The target is a C2 domain-containing protein from a flowering plant, and the sequence used here may be just one domain of it. The site is a patch of beta strands and neighbouring loops, rich in arginine and lysine, with a few aromatic side chains among them.

Target sequence: MADGGPPPMVRRLAVEVVDARDLVPKDGLGTSSAYAVVDFDGQRKRTRTVPRDINPQWHERLEFAVPDPAAMHVEGLDVSLYHDRRFNPSGGGGKNHFLGRVRIYGSQFSRSGEEGIVYFPLEKRSLLSWIRGEVGLKIYYYDEPTVPPPPEDRPPEGGDNAPPPEVPPEAPKEL

The starting design is a 70-residue minibinder that faces the site with three strands.

Starting sequence: GEDTYYLYISFEYDEDEGRYQLDVSVLRYDPQGNEHSDHFWQFKEDTPEEIRRKYESNPDLQETIKKYFQ

Structure prediction before any mutation:
Amino acid sequence: MADGGPPPMVRRLAVEVVDARDLVPKDGLGTSSAYAVVDFDGQRKRTRTVPRDINPQWHERLEFAVPDPAAMHVEGLDVSLYHDRRFNPSGGGGKNHFLGRVRIYGSQFSRSGEEGIVYFPLEKRSLLSWIRGEVGLKIYYYDEPTVPPPPEDRPPEGGDNAPPPEVPPEAPKEL
Amino acid sequence: GEDTYYLYISFEYDEDEGRYQLDVSVLRYDPQGNEHSDHFWQFKEDTPEEIRRKYESNPDLQETIKKYFQ
Repeated sequence: MADGGPPPMVRRLAVEVVDARDLVPKDGLGTSSAYAVVDFDGQRKRTRTVPRDINPQWHERLEFAVPDPAAMHVEGLDVSLYHDRRFNPSGGGGKNHFLGRVRIYGSQFSRSGEEGIVYFPLEKRSLLSWIRGEVGLKIYYYDEPTVPPPPEDRPPEGGDNAPPPEVPPEAPKEL
Repeated sequence: GEDTYYLYISFEYDEDEGRYQLDVSVLRYDPQGNEHSDHFWQFKEDTPEEIRRKYESNPDLQETIKKYFQ
């Protein structure tokens, strides 16, 4: 049958977590070591941690599937920032590592090529939290073709997984 | 060089939400030493026992950890 038609298209949502500014310090030394968690449609991904900086820069692109493009514009996107306790100078029993959150609605997403950095004030979850600062995001969507899997001439033995990678001996990440 | 992989687990009680939070990351360090968080799971539950059940019964998490660390 005709394989020459265009491939099926899938929509992706890209969230570039650019930077944050003026975060609340949480490490007892006047800084925080922040990472961002981005949640879209039950898909949850995080950035790396930027150590000891209340104005961190990530420049990380996180991608999400958009299974229903018609519903995308009413979906919410949650960005939450957390202080990473790996970088505390002492193992304090600190209880609240939350640095703020923002919810962005799909009506604010741009088509790829039209996006720019938008800075969003971070919001608290409760009246007991002191939160400040803002997060810079680029939020855009695009459509891309799917790539069908290559055909196999003969089934190989096994084949759900590649062999596991060699894992180095675990070394604890200390402070 | 080659990438290296670390399993990082962070468990805390979130006083603002009144719930326990478990973050599980498979962190990859590339040959230049840059950190990448390729896999991440976050659980928020009322008790540590509920977190333990969710951690132990999550098939994607358990299969991923086996792939990199067994």

Each trial alters the template, meaning the best design so far. All structures and effects on binding described here are computed predictions, not measurements.

If you try S10N in the binder, what do you expect for binding? The prediction is an improvement. Ser10, on the first strand, has no steady partner, while the longer asparagine hydrogen-bonds to the target's Arg85. Reaching this loop may be what helps, even though binder Lys44 loses its hydrogen bond to target Tyr82. S10N joins the template.

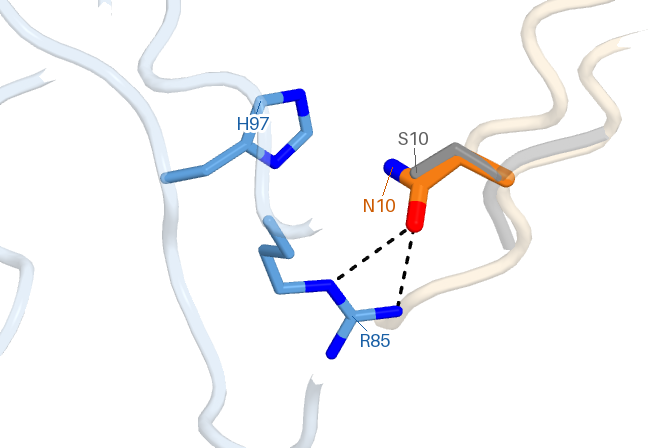
S10N, with the old side chain in gray, the new one in orange, and the target's Arg85 and His97 in blue. Each close-up shows one of several predicted models, with close polar atoms joined by dashes; the text counts only contacts that most of the models share.

Is E56D worth pursuing? Not for binding, which is predicted to stay about the same. Position 56 lies in the binder's first helix, where neither acid keeps contact with the target. The template retains glutamate.

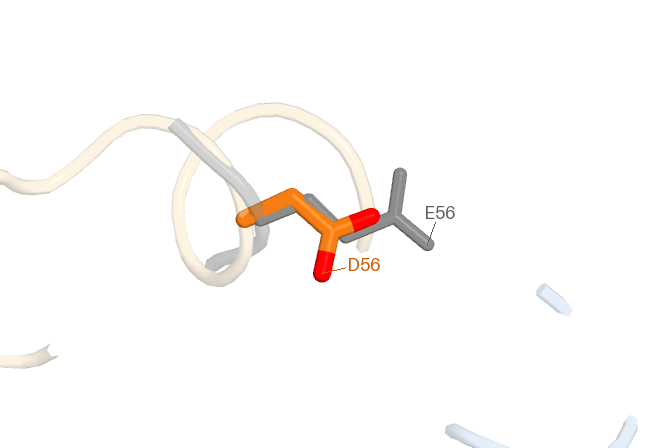
E56D, with no target residue near enough to draw.

Relative to the template, is Y6F a tighter or a looser binder? Neither, as modelled. Removing the hydroxyl from this first-strand ring shifts the pose and ends its contact with target Pro165, which appears dispensable. Tyr6 stays.

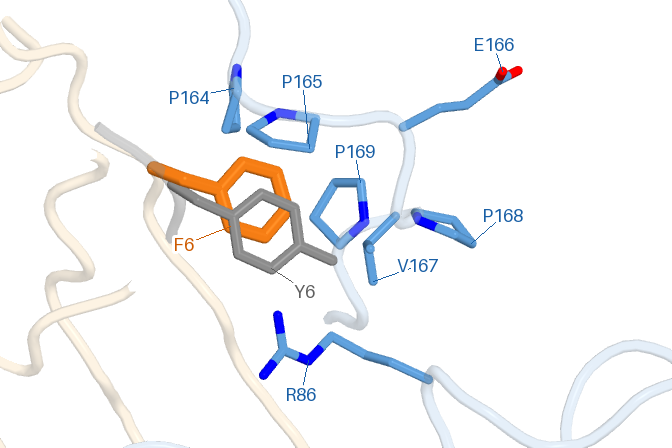
Y6F beside the target's Arg86 and the stretch from Pro164 to Pro169.

Does K67L improve recognition of the target? No, predicted recognition is far worse. Lys67, in the second helix, hydrogen-bonds to the backbone of target Asp153 and rests against Arg154; leucine keeps neither contact. The pose shifts, with binder Leu22 meeting target Leu175 and binder Phe40 leaving target Arg44. The lysine's long, polar side chain may help position the binder, and it is kept.

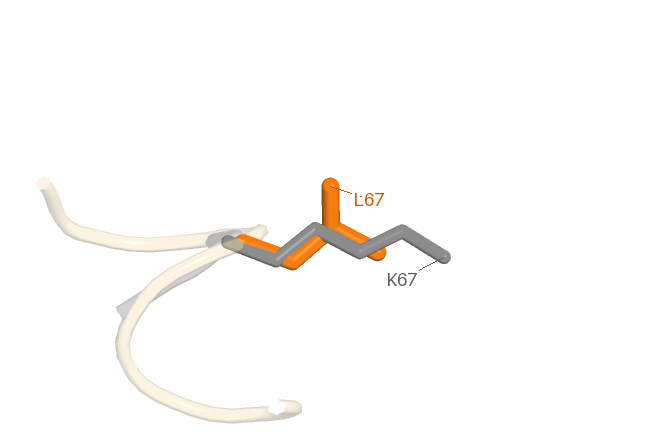
K67L, with no target residue within drawing distance.

Does H39Y make this a weaker binder? No, it is predicted to make a stronger one. On the third strand, histidine only grazes target Asp153, and tyrosine only grazes Pro155. The pose shifts, however, bringing binder Glu12 against the target's Lys95 and Asn96, so the benefit may be indirect. H39Y is carried forward.

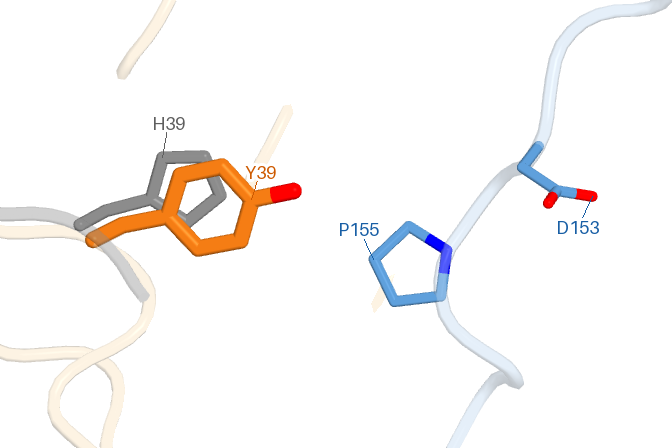
H39Y near the target's Asp153 and Pro155.

What would you anticipate from Y8V and K67E together? A large decline in predicted binding. In the template, first-strand Tyr8 lies against target Arg86, and Lys67 brushes target Arg154 and Pro155. The variant cannot be placed reliably, so its contacts are unknown. Losing the ring, reversing the charge, or both could be responsible, and neither change is kept.

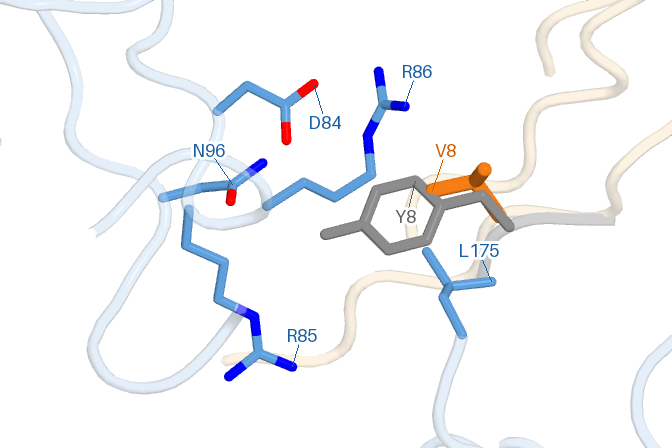
Y8V laid onto the template's pose, near target Asp84, Arg85, Arg86 and Asn96.

Is the pair E12Q and S37A worth pursuing? Yes, it is predicted to bind better. On the first strand, Gln12 does what glutamate did, touching target Lys95 and Asn96 and hydrogen-bonding to the latter's backbone. On the third, Ala37 sits against target Arg46 as serine did. The gains appear elsewhere as the pose shifts: binder Asn10 meets target Asn96, and binder Glu15 forms a salt bridge with target Lys95. Neither change can be credited alone, and both enter the template.

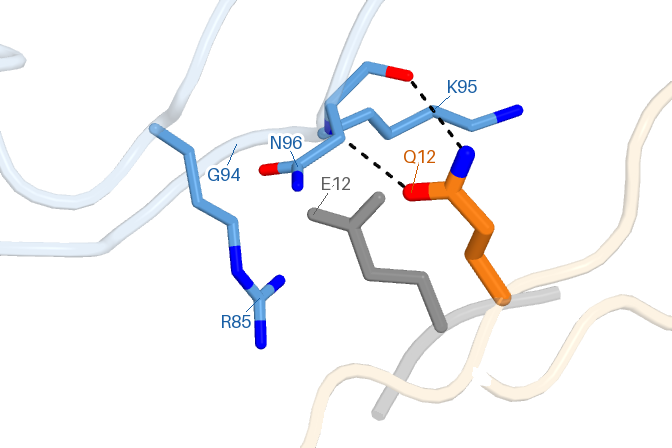
E12Q with the target's Arg85, Gly94, Lys95 and Asn96.

Does Y6L bind more tightly or more loosely than the template? Neither; expected affinity is about level. Tyrosine and leucine both merely skim target Arg86, suggesting that this position has little use for a ring. The template is unchanged.

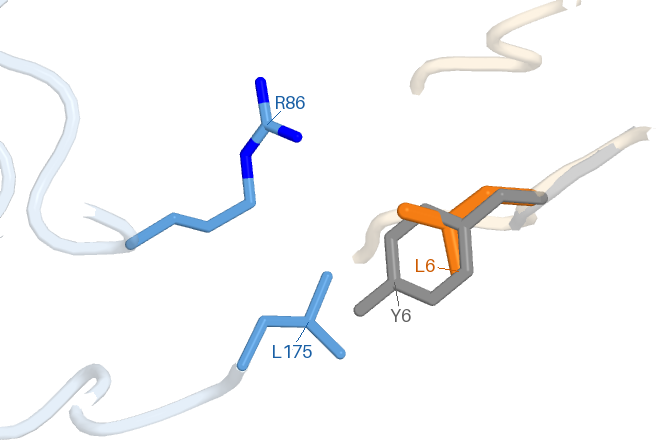
Y6L near the target's Arg86 and Leu175.

Does Q12Y bring better recognition? No, modelled recognition worsens. Tyrosine leans on target His97, giving up glutamine's contacts with Lys95 and Asn96. The binder's Asn10 also loses touch with that loop, as do the backbone of its Tyr13 and the charged tip of its Glu15. A bulky ring seems to suit this spot less well than a slender polar chain, so Gln12 remains.

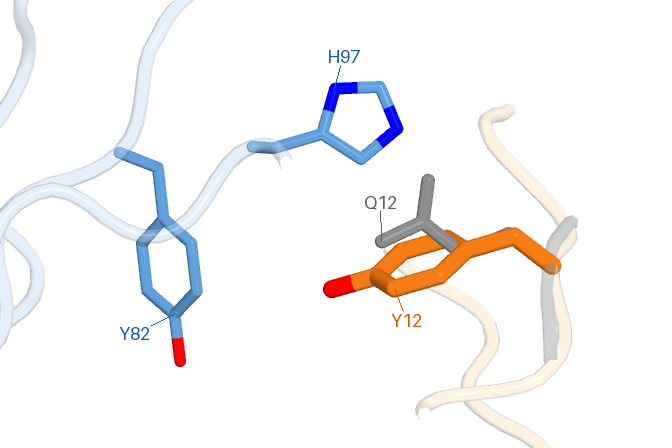
Q12Y with the target's Tyr82 and His97.

Does N10V weaken the binder? No, computed binding is essentially unchanged. Valine loses the hydrogen bond to target Arg85 but still nestles against Asn96. In this template, then, touching the target may matter more at position 10 than making that particular bond. Asn10 stays.

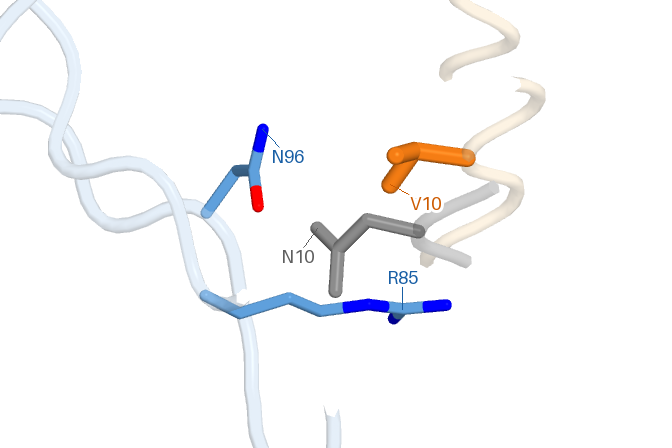
N10V alongside the target's Arg85 and Asn96.

If you try G1E, what should happen to binding? Essentially nothing, by prediction. The pose shifts, but the binder's first residue finds no lasting partner as glycine or as glutamate. The change is set aside.

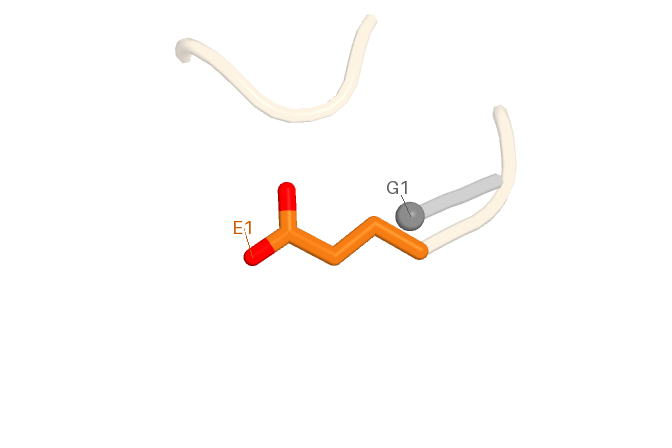
G1E, with no target residue close enough to show.

Are E2K and Y8H worth pursuing together? Not for binding, where the prediction hardly moves. Position 2, in the binder's opening loop, has no steady contact with either charge. His8 keeps tyrosine's packing against target Arg86 but drops its hydrogen bond to Asn96, hinting that a flat ring against the arginine is the useful feature. Neither change is adopted.

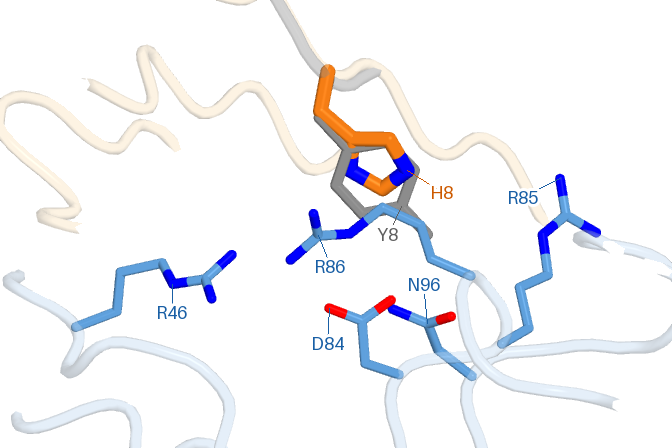
Y8H among the target's Arg46, Asp84, Arg85, Arg86 and Asn96.

Is T4V tighter or looser than the template? Neither; predicted affinity roughly matches. Although the pose moves, neither side chain at this early first-strand position holds on to the target. Thr4 remains.

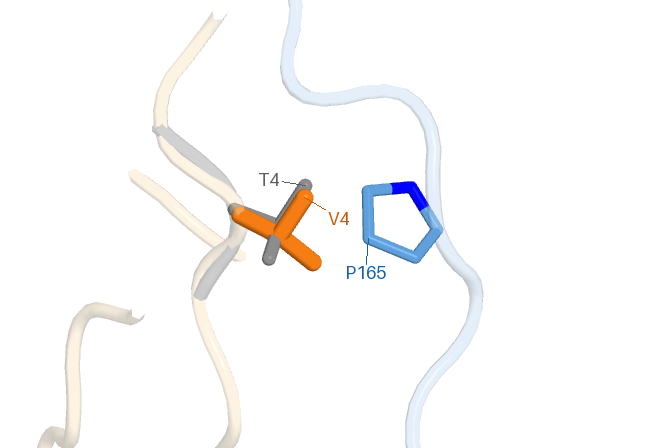
T4V near the target's Pro165.

Do E2Q and Q42H improve recognition? No, it is predicted to worsen sharply. Position 2 still has no steady partner. On the third strand, His42 touches target Arg44 as glutamine did, but the hydrogen bond from its backbone to that residue is gone. In the shifted pose, binder Asn10 and Tyr13 also let go of target Asn96 and Lys95, respectively. The contacts make Q42H the likelier cause, though it is not tested alone. Both changes are dropped.

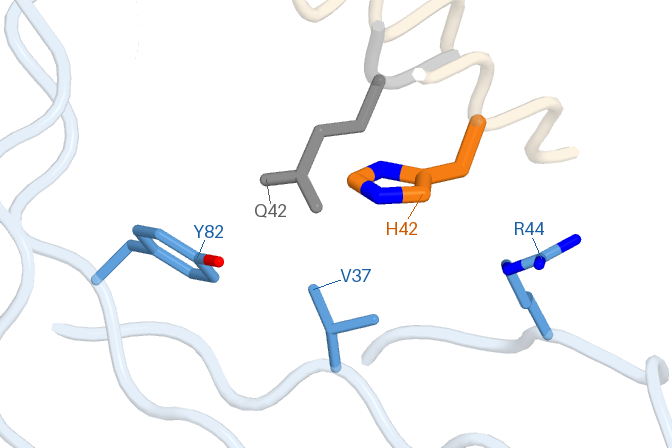
Q42H with the target's Val37, Arg44 and Tyr82.

Does G1D make for a weaker binder? No, modelled binding is about the same. Aspartate, like glycine, makes no steady contact from the tip of the chain. The pose shifts and binder Asn10 slips off target Asn96 at no evident cost. Gly1 stays.

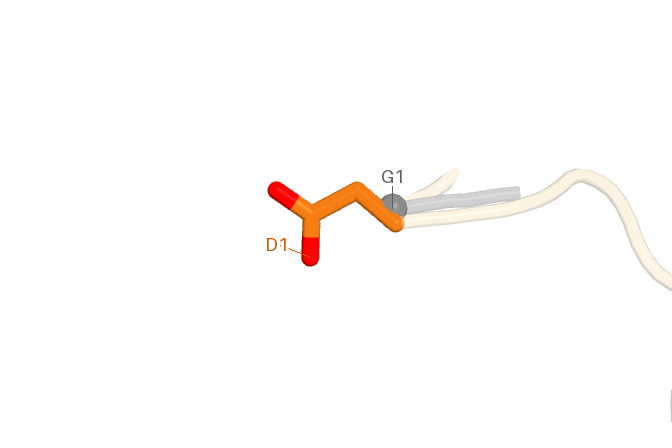
G1D, with no target residue in drawing range.

What outcome would you expect from D16P with Q42M? A steep fall in predicted binding. Asp16, in the loop after the first strand, forms a salt bridge with target Arg125 and hydrogen bonds with Ser126 and Ser129, while binder Gln42 holds target Arg44. No trustworthy pose emerges for the variant. Proline cannot supply the acid's interactions, but methionine may share the blame. The template keeps both original residues.

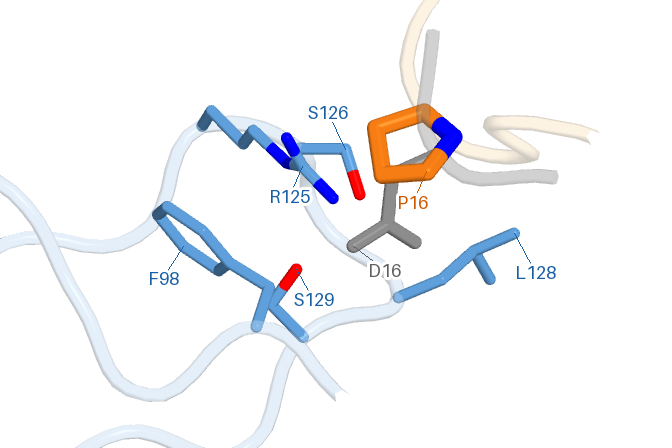
D16P laid onto the template's pose, near target Phe98, Arg125, Ser126, Leu128 and Ser129.

Is N10H worth pursuing? Not for binding, which is expected to stay level. Histidine lies against target Arg85 and Asn96 without asparagine's hydrogen bond to the arginine. As with valine, simple contact seems sufficient. Asn10 is retained.

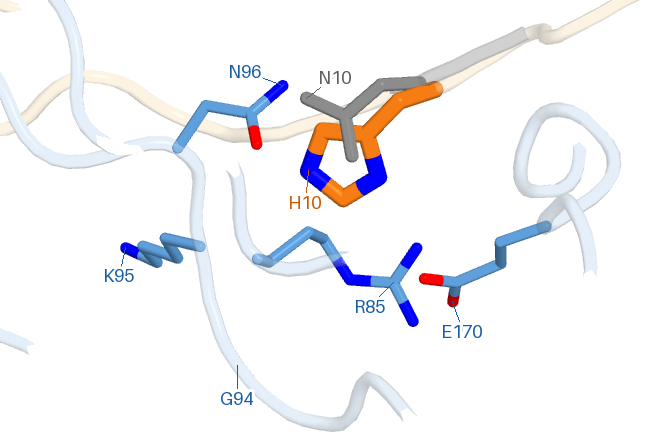
N10H with the target's Arg85, Gly94, Lys95, Asn96 and Glu170.

Compared with the template, is S25A tighter or looser? Far looser, by prediction. Ser25, on the second strand, hydrogen-bonds to target Arg46. Alanine removes only the hydroxyl, yet the variant has no dependable placement on the target, which suggests that this small polar group is an anchor. Ser25 stays.

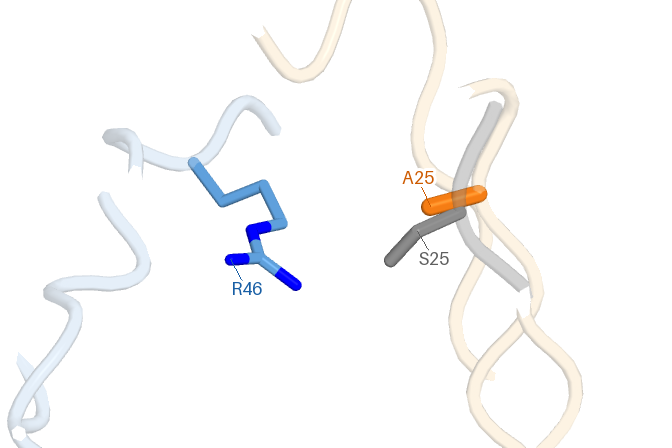
S25A laid onto the template's pose, beside target Arg46.

The best design overall carries S10N, E12Q, S37A and H39Y. It is predicted to bind far better than the start, with a confidently modelled interface.

Final sequence: GEDTYYLYINFQYDEDEGRYQLDVSVLRYDPQGNEHADYFWQFKEDTPEEIRRKYESNPDLQETIKKYFQ

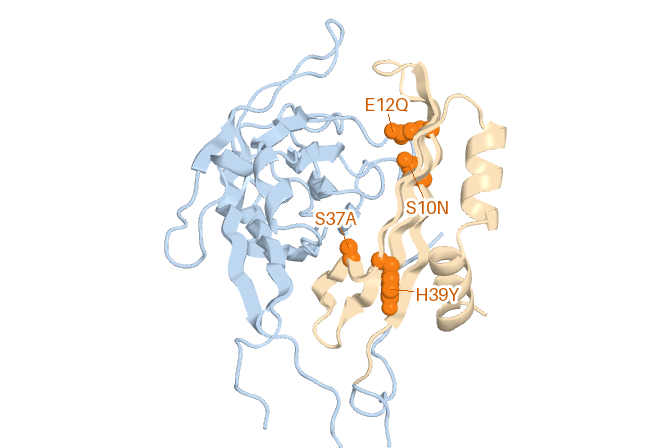
The final complex, with the target in pale blue, the binder in pale orange, and the side chains that differ from the start as orange spheres.

So what does this target want? The predictions favor a sheet that meets its positive charges with acids, hydroxyls and flat rings. Target Arg46 is surrounded by the binder's Ser25, Glu35, Ala37 and Phe40, and target Arg86 by the binder's Tyr8, Tyr29 and Glu35. The binder's acidic Asp14, Asp16 and Glu17 all pair with target Arg125, its Asp23 bonds to target Tyr35, and its Gln42 holds target Arg44. Of these, the Ser25 hydroxyl has the most direct support; several others are never varied.

The predictions also favor close contact with the target's Lys95 and Asn96, with a slender polar residue at binder position 12 and an acid at 15. Binder position 10 accepts asparagine, valine or histidine, and 39 does better with tyrosine than histidine. The substitutions tried at 1, 2, 4, 6 and 56 offer no predicted gain.

The changes to avoid in the binder, on these predictions, are alanine at 25, tyrosine at 12 and leucine in place of Lys67. Removing the ring at 8 or replacing Asp16 or Gln42 also looks risky, although that evidence comes only from paired changes.